The target is a DUF7673 family protein from Shimia thalassica.

Target sequence: MSKRTLMNNLNLEKISHRTTVQNSYDSLYEFAVRHDTPSSRVAGDVILATYNSETFKFDFHEIHSLSTVNIRAVLTILANHLKTREDAVEYLSEDQIDRLKVSRGFPAHTEFLQTGCTSEG

Starting minibinder sequence: SAFSRDDAEFLEKLAEVPGDGPDEAFEEFLDFLEKRLAKSGGDNDAAWKRLEELRRDLRELMKKEEEAEAQ

Computed backbone of the complex, before any changes:
């Protein structure tokens, strides 16, 4: 096998992996925002845990209650996060992440940019 | 709630799965669930049926992927 063929195969594998992770985030995001079920909430919580694990947590055993397709997508984005340290922002927009945050009662990111000064009235 | 220590150990195993093996990650997850179910008494018929269903569904997904690649 030539050096050029080996490098082409490595590039194709990287593109395939990135596409798989992207599709997993997209599928879980659509499931999380288009449904209002315990399962759709778990999907959103997993996405948010890859965004900010100190604020957003999930119970790992609840994952097994998801469909097989959704379990596979969850494991894909978790494995990628652990191996590459890429966050959800590499695959979803800030606007999409803010929708998940707001649907869980958290303020959008821009609402935290206001000054902390207390005004007297 | 916070992750248990068992969950943290599984996450470490997940990080070691090869990057091209999402089905391997899924099989590791099913083995993890099986061990936890066996340790919690192992007499929950619904939970064992769910595990068997997930293993069957994973096989179906793998077959679909092989068919799609073969075109």
């Amino acid at each position: 096998m030539s050096k050029r063929t080996l490098m082409n195969n490595l590039n194709l594998e990287k593109i395939s992996h990135r596409t798989t992770v992207q599709n997993s985030y997209d599928s879980l995001y659509e499931f999380a925002v288009r449904h209002d079920t315990p399962s759709s909430r778990v999907a959103g919580d997993v996405i948010l845990a890859t965004y900010n694990s100190e604020t957003f947590k999930f119970d790992f055993h609840e994952i097994h209650s998801l469909s097989t397709v959704n379990i596979r997508a969850v494991l894909t984005i978790l494995a990628n996060h652990l191996k590459t340290r890429e966050d959800a922002v590499e695959y979803l927009s800030e606007d999409q992440i803010d929708r998940l945050k707001v649907s869980r009662g958290f303020p959008a990111h821009t609402e935290f940019l206001q000054t902390g000064c207390t005004s007297e009235g | 709630s916070a992750f248990s220590r068992d969950d943290a150990e599984f996450l470490e195993k997940l990080a070691e799965v090869p990057g091209d093996g999402p089905d391997e990650a899924f099989e590791e997850f099913l083995d993890f669930l099986e061990k936890r179910l066996a340790k919690s008494g192992g007499d929950n018929d619904a939970a064992w049926k769910r595990l068997e269903e997930l293993r069957r569904d994973l096989r179906e997904l793998m077959k679909k992927e092989e068919e799609a690649e073969a075109q």

All structures and effects on binding described here are computed predictions, not laboratory measurements.

## Candidate 1: a loop and helix 3

What do G19L and E65Y do together in the starting binder? Predicted binding is reduced, and the starting design remains the incumbent. Binder Gly19 only grazes target His17 and Lys83, while Glu65 forms a salt bridge with target Arg72. The candidate cannot be placed reliably on the target. Tyrosine lacks the charge for that bridge, and leucine restricts a loop more than glycine does, so either could be responsible.

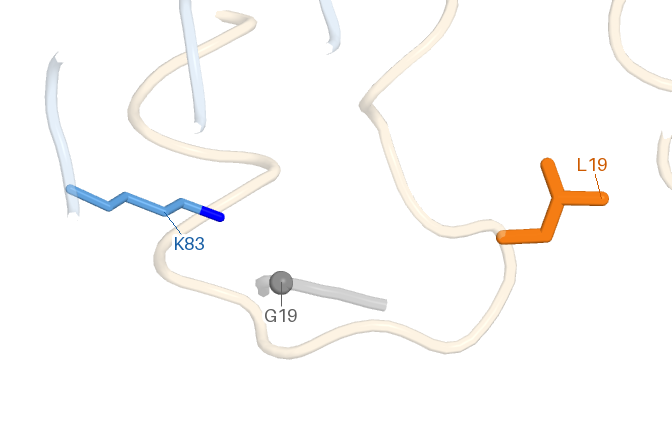
G19L near target Lys83, overlaid on the earlier pose, with the old side chain gray, the new one orange and target residues blue. Only one of the repeated predictions is pictured each time, with dashes for its possible hydrogen bonds; the text goes by what most predictions agree on, which may be fewer bonds.

## Candidate 2: position 32

What comes of F32Y, in helix 2? The modelled interaction gets much stronger, and this candidate becomes the incumbent. Tyrosine rests against target Phe60 just as phenylalanine does. About a turn along the helix, binder Arg36 gains a salt bridge with target Asp59 and contact with His61, while binder Phe3 leaves target Phe58. The added hydroxyl may suit this polar edge and help Arg36 settle, though it has no identified partner itself.

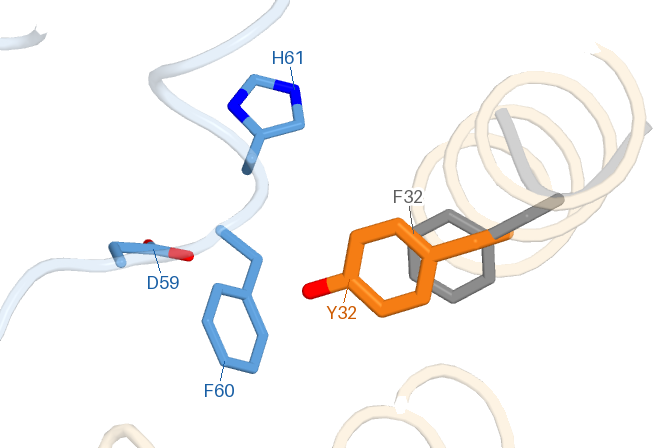
F32Y with target Asp59, Phe60 and His61.

## Candidate 3: position 47

How does A47L fare in helix 3? Predicted binding is sharply reduced. Binder Ala47 has no lasting contact with the target, yet leucine here leaves the binding arrangement uncertain. Contacts do not explain this, but the larger side chain may crowd the binder's own helices or the nearby target surface.

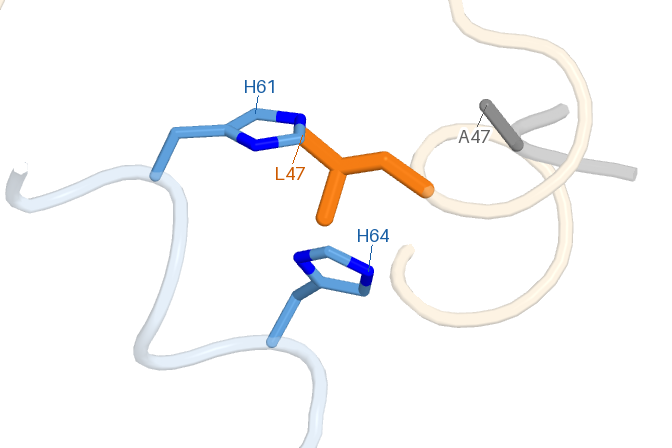
A47L overlaid on the earlier pose, with target His61 and His64.

## Candidate 4: positions 7 and 15

What happens with D7I and A15N, both in helix 1? The pair is predicted to diminish binding greatly. In the incumbent, Asp7 lies against target Phe60 and Ala15 against target Leu82; the candidate finds no dependable placement. Asparagine brings a polar group to a hydrophobic contact, and isoleucine replaces a charge with branched bulk. Their effects cannot be separated.

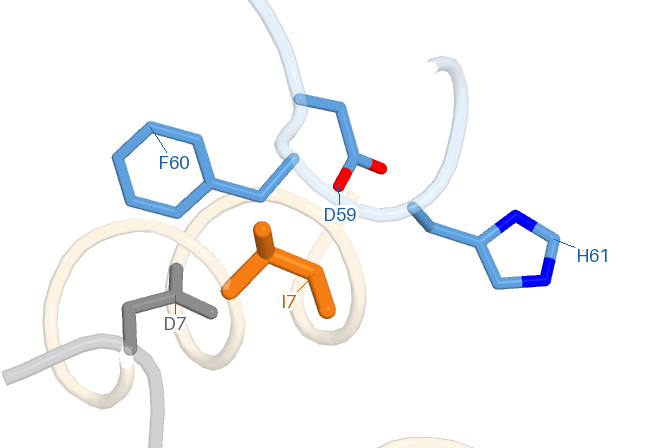
D7I overlaid on the earlier pose, with target Asp59, Phe60 and His61.

## Candidate 5: positions 3 and 65

Where do F3V and E65L lead? The modelled interaction gets much weaker. Binder position 3, ahead of helix 1, has no persistent target contact as either residue. Leu65 gives up glutamate's salt bridge with target Arg72 and instead nestles against Thr68, Ile71 and Arg72, with the binder in a different pose. The new packing may be a poor trade for the charge pair, although F3V could also contribute.

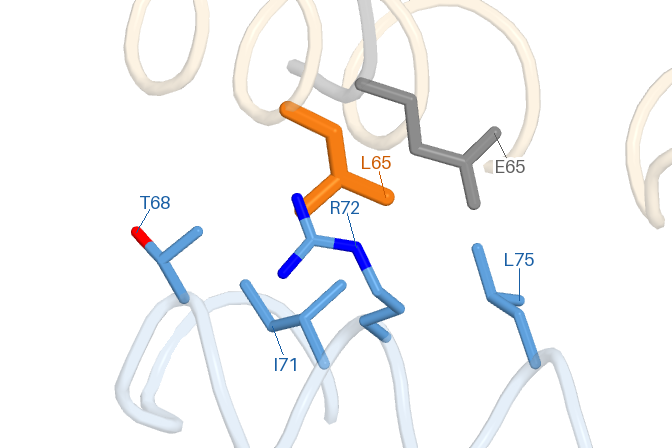
E65L with target Thr68, Ile71, Arg72 and Leu75, the old binder overlaid on the new pose.

## Candidate 6: positions 10 and 50

What is the effect of F10M in helix 1 with R50M in helix 3? Predicted binding falls steeply. The incumbent's Phe10 brushes target Phe60 and Leu75, and its Arg50 hydrogen-bonds to the backbone of target His64 and Leu66. No trustworthy complex emerges for the candidate. Methionine's side chain cannot donate those bonds, a plausible cause, but losing the ring at position 10 may matter too.

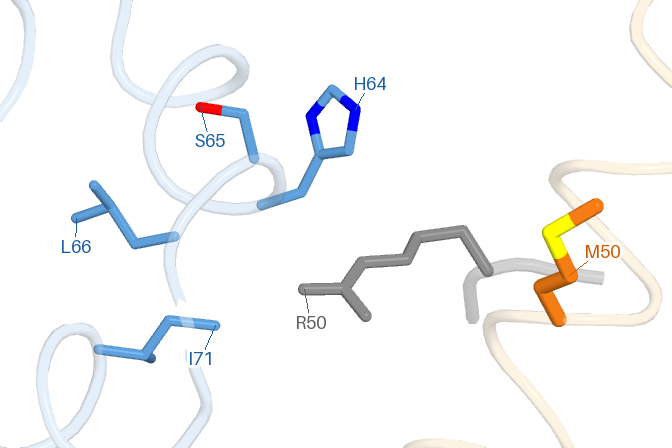
R50M overlaid on the earlier pose, with target His64, Ser65, Leu66 and Ile71.

## Candidate 7: positions 11 and 32

How does the binder respond to L11I and Y32D? Predicted binding is greatly reduced. Binder Leu11, in helix 1, touches target Phe60 and Leu82, and Tyr32 also meets Phe60. With both replaced, the docking is unresolved. Aspartate puts a negative charge where a ring lay, close to target Asp59, while isoleucine reshapes a hydrophobic contact. Either might disturb the fit around Phe60.

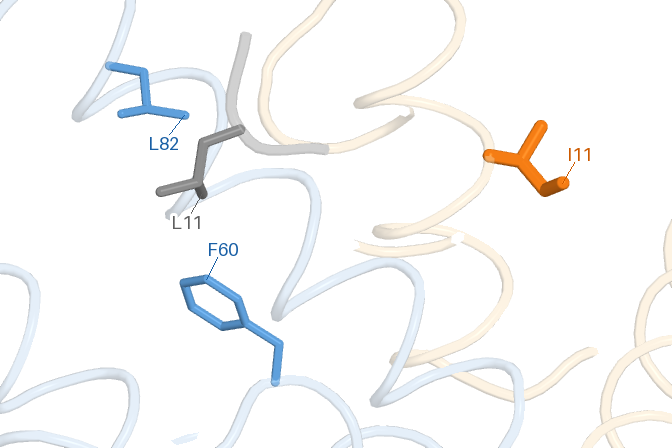
L11I overlaid on the earlier pose, with target Phe60 and Leu82.

## Candidate 8: positions 18 and 36

What follows from P18M, in the loop after helix 1, and R36K, in helix 2? The modelled interaction gets weaker. Binder Pro18 only skims target Lys83, whereas Met18 reaches target Leu75 and Ala79. However, Lys36 keeps neither of arginine's contacts, with target Asp59 and His61, and binder Val17 loses its backbone hydrogen bond to Lys83. These losses seem to outweigh the added packing, and positive charge alone does not preserve the salt bridge here.

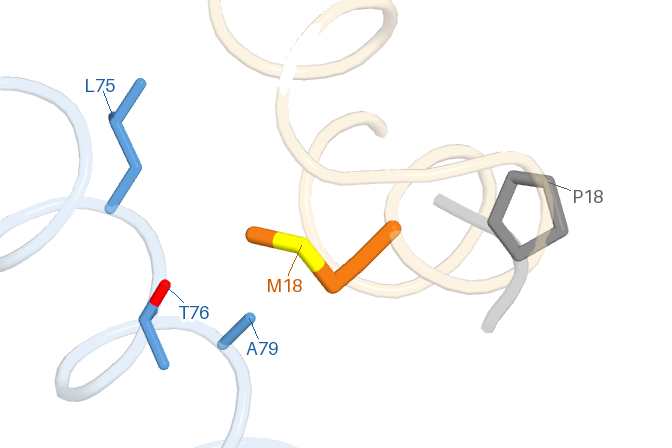
P18M with target Leu75, Thr76 and Ala79, the old binder overlaid on the new pose.

## Candidate 9: position 26

What does F26L do in helix 2? It is predicted to diminish binding substantially. Leucine meets the same target residues as phenylalanine: Thr68, Ile71, Arg72 and Leu75. Elsewhere, binder Phe3 regains target Phe58, Ala15 replaces Leu14 against target Ala79, and Val17 loses its hydrogen bond to target Lys83. The smaller side chain probably fills this site less completely, letting other parts of the binder shift.

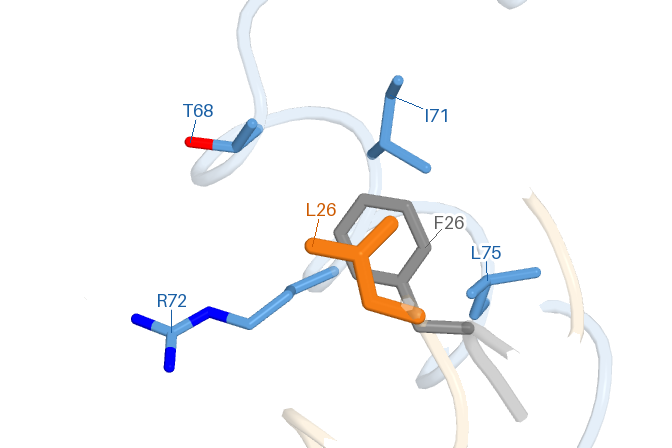
F26L with target Thr68, Ile71, Arg72 and Leu75.

## Candidate 10: position 14

How does L14F play out in helix 1? The modelled interaction becomes far weaker. Binder Leu14 fits against target Leu78, Ala79 and Leu82, but with phenylalanine the binder's position is uncertain. Both residues are hydrophobic, which points to shape: a broad, rigid ring may not fit this patch.

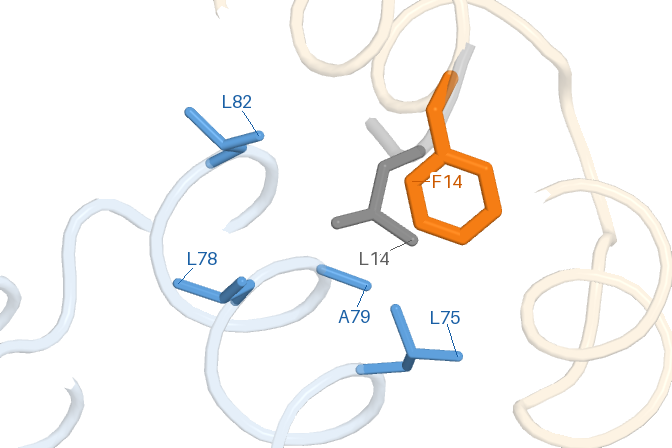
L14F with target Leu75, Leu78, Ala79 and Leu82.

## Candidate 11: positions 15 and 54

What results from A15R in helix 1 and L54A in helix 3? Predicted binding drops sharply. The incumbent's Ala15 touches target Leu82, and its Leu54 covers target His64 and Ile71. The candidate yields no convincing arrangement. Arginine adds bulk and positive charge near target Lys83 and Arg85, while alanine removes hydrophobic surface, so both are suspects.

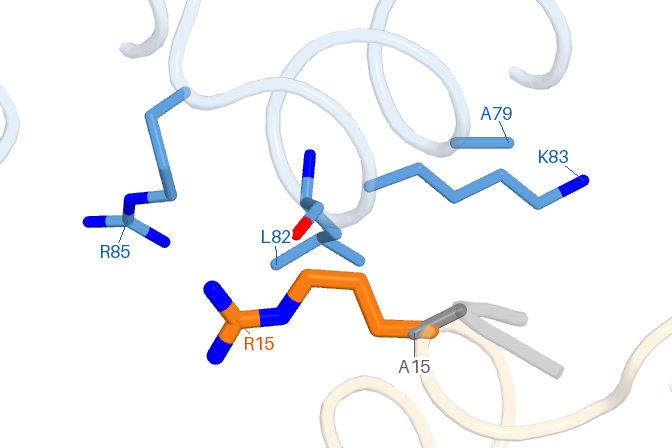
A15R overlaid on the earlier pose, with target Ala79, Leu82, Lys83 and Arg85.

## Candidate 12: positions 23 and 42

What do D23N in helix 2 and G42S in the following loop bring? Predicted binding is improved, and this candidate takes over as the incumbent, retaining F32Y. Binder Asp23's salt bridge with target Arg72 becomes a hydrogen bond from Asn23. Position 42 has no stable target contact before or after. A neutral partner may suffice because binder Glu65 also pairs with Arg72, or serine may steady the loop. Neither change can be credited alone.

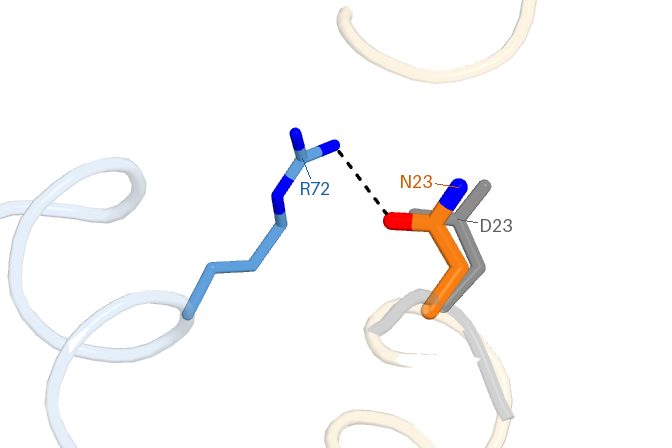
D23N with target Arg72.

## Candidate 13: position 33

What difference does L33F make in helix 2? Predicted binding is reduced. Binder Leu33 touches target His61 and His64, but Phe33 keeps only His64. Binder Arg36 gains a hydrogen bond to His61, while binder Phe29 loses contact with target Ile71. The ring may nudge the helix out of its close fit.

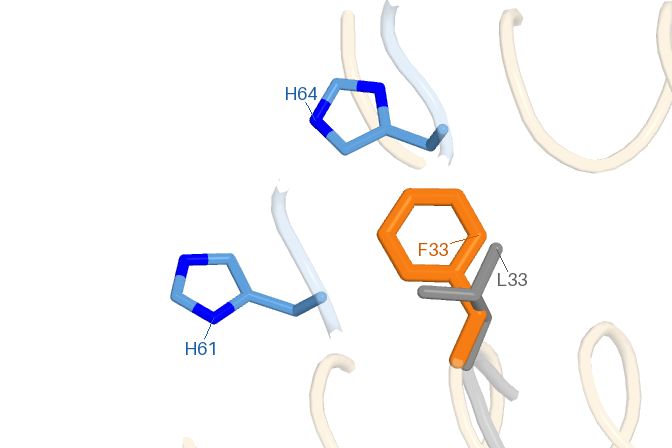
L33F with target His61 and His64.

## Candidate 14: positions 19 and 44

How do the loop changes G19P and N44D turn out? Together they are predicted to diminish binding. Binder Gly19 has only glancing contact with target Lys83; Pro19 leans on target His17 and forms a backbone hydrogen bond to it. Position 44 stays without a regular target partner. The new contacts do not explain the decline, which could reflect a stiffer loop or the added charge.

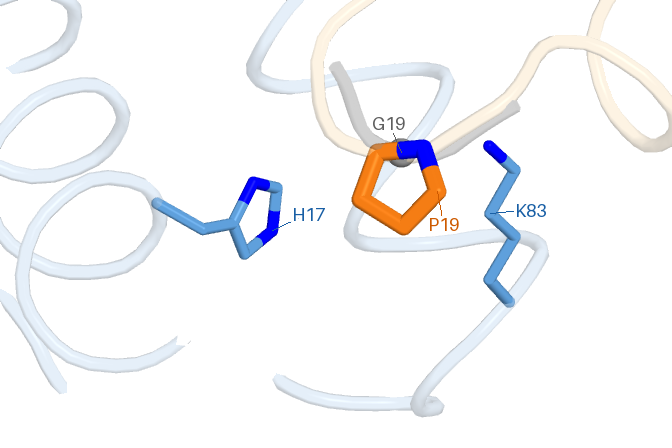
G19P with target His17 and Lys83.

## Candidate 15: position 25

What happens with A25E in helix 2? The modelled interaction gets weaker. Binder Ala25 lightly touches target Leu75, while Glu25 forms a salt bridge with target Lys83. The bridge may not repay the cost of drawing a charged group out of water beside a hydrophobic patch.

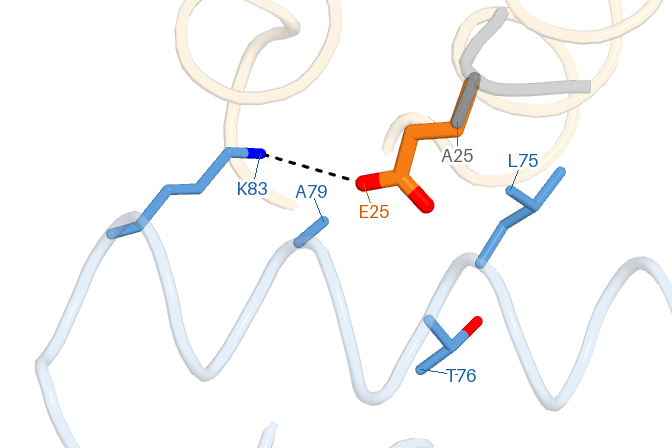
A25E with target Leu75, Thr76, Ala79 and Lys83.

## Candidate 16: position 8

What is the outcome of A8R in helix 1? Predicted binding is reduced. Neither alanine nor arginine holds a contact with the target, and the one contact gained is between binder Phe3 and target Phe60. The contacts leave this result unexplained.

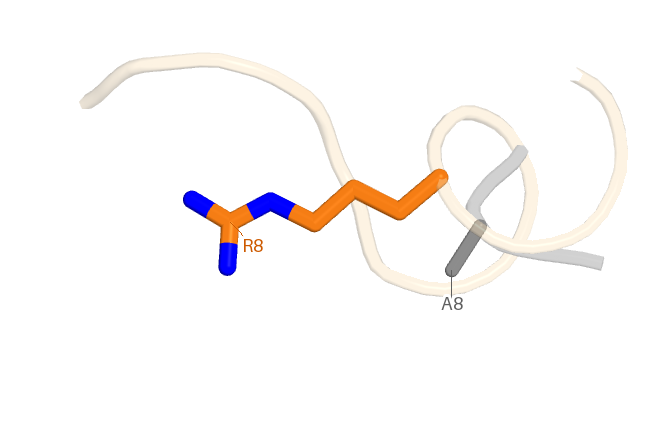
A8R, with no target residue close enough to be drawn.

## The overall best design

Candidate 12 is the best design, carrying F32Y, D23N and G42S. Its interface is modelled with confidence, and its predicted binding is greatly improved over the start.

Final sequence: SAFSRDDAEFLEKLAEVPGDGPNEAFEEFLDYLEKRLAKSGSDNDAAWKRLEELRRDLRELMKKEEEAEAQ

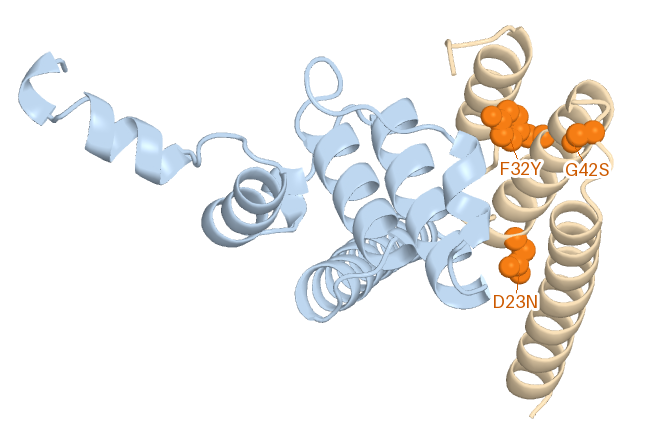
The final complex, with the target pale blue, the binder pale orange and side chains that differ from the start as orange spheres.

The predictions favor a closely fitted hydrophobic center. Binder Phe26 and Phe29 cover target Ile71 and Leu75, with the ring preferred over leucine at position 26. Leucine is preferred over phenylalanine at position 14, against target Leu78, Ala79 and Leu82, and at position 33, against target His61 and His64. Target Phe60 is met by binder Asp7, Phe10, Leu11 and Tyr32, where tyrosine clearly outperforms phenylalanine.

Around this center, the favored design keeps specific polar pairings: binder Arg36 with target Asp59, Arg50 with the backbone of target His64 and Leu66, Asn23 and Glu65 with target Arg72, and the Val17 backbone with target Lys83. It also keeps a small Ala15 against target Leu82, Leu54 against target His64 and Ile71, and a flexible Gly19. Support for these choices is less direct, since they were changed only in pairs or, for Val17, not at all.

The predictions argue against leucine at binder position 47, glutamate at 25 and arginine at 8. On this target, they favor preserving the existing fit over adding bulk or charge, even when the addition makes a new contact.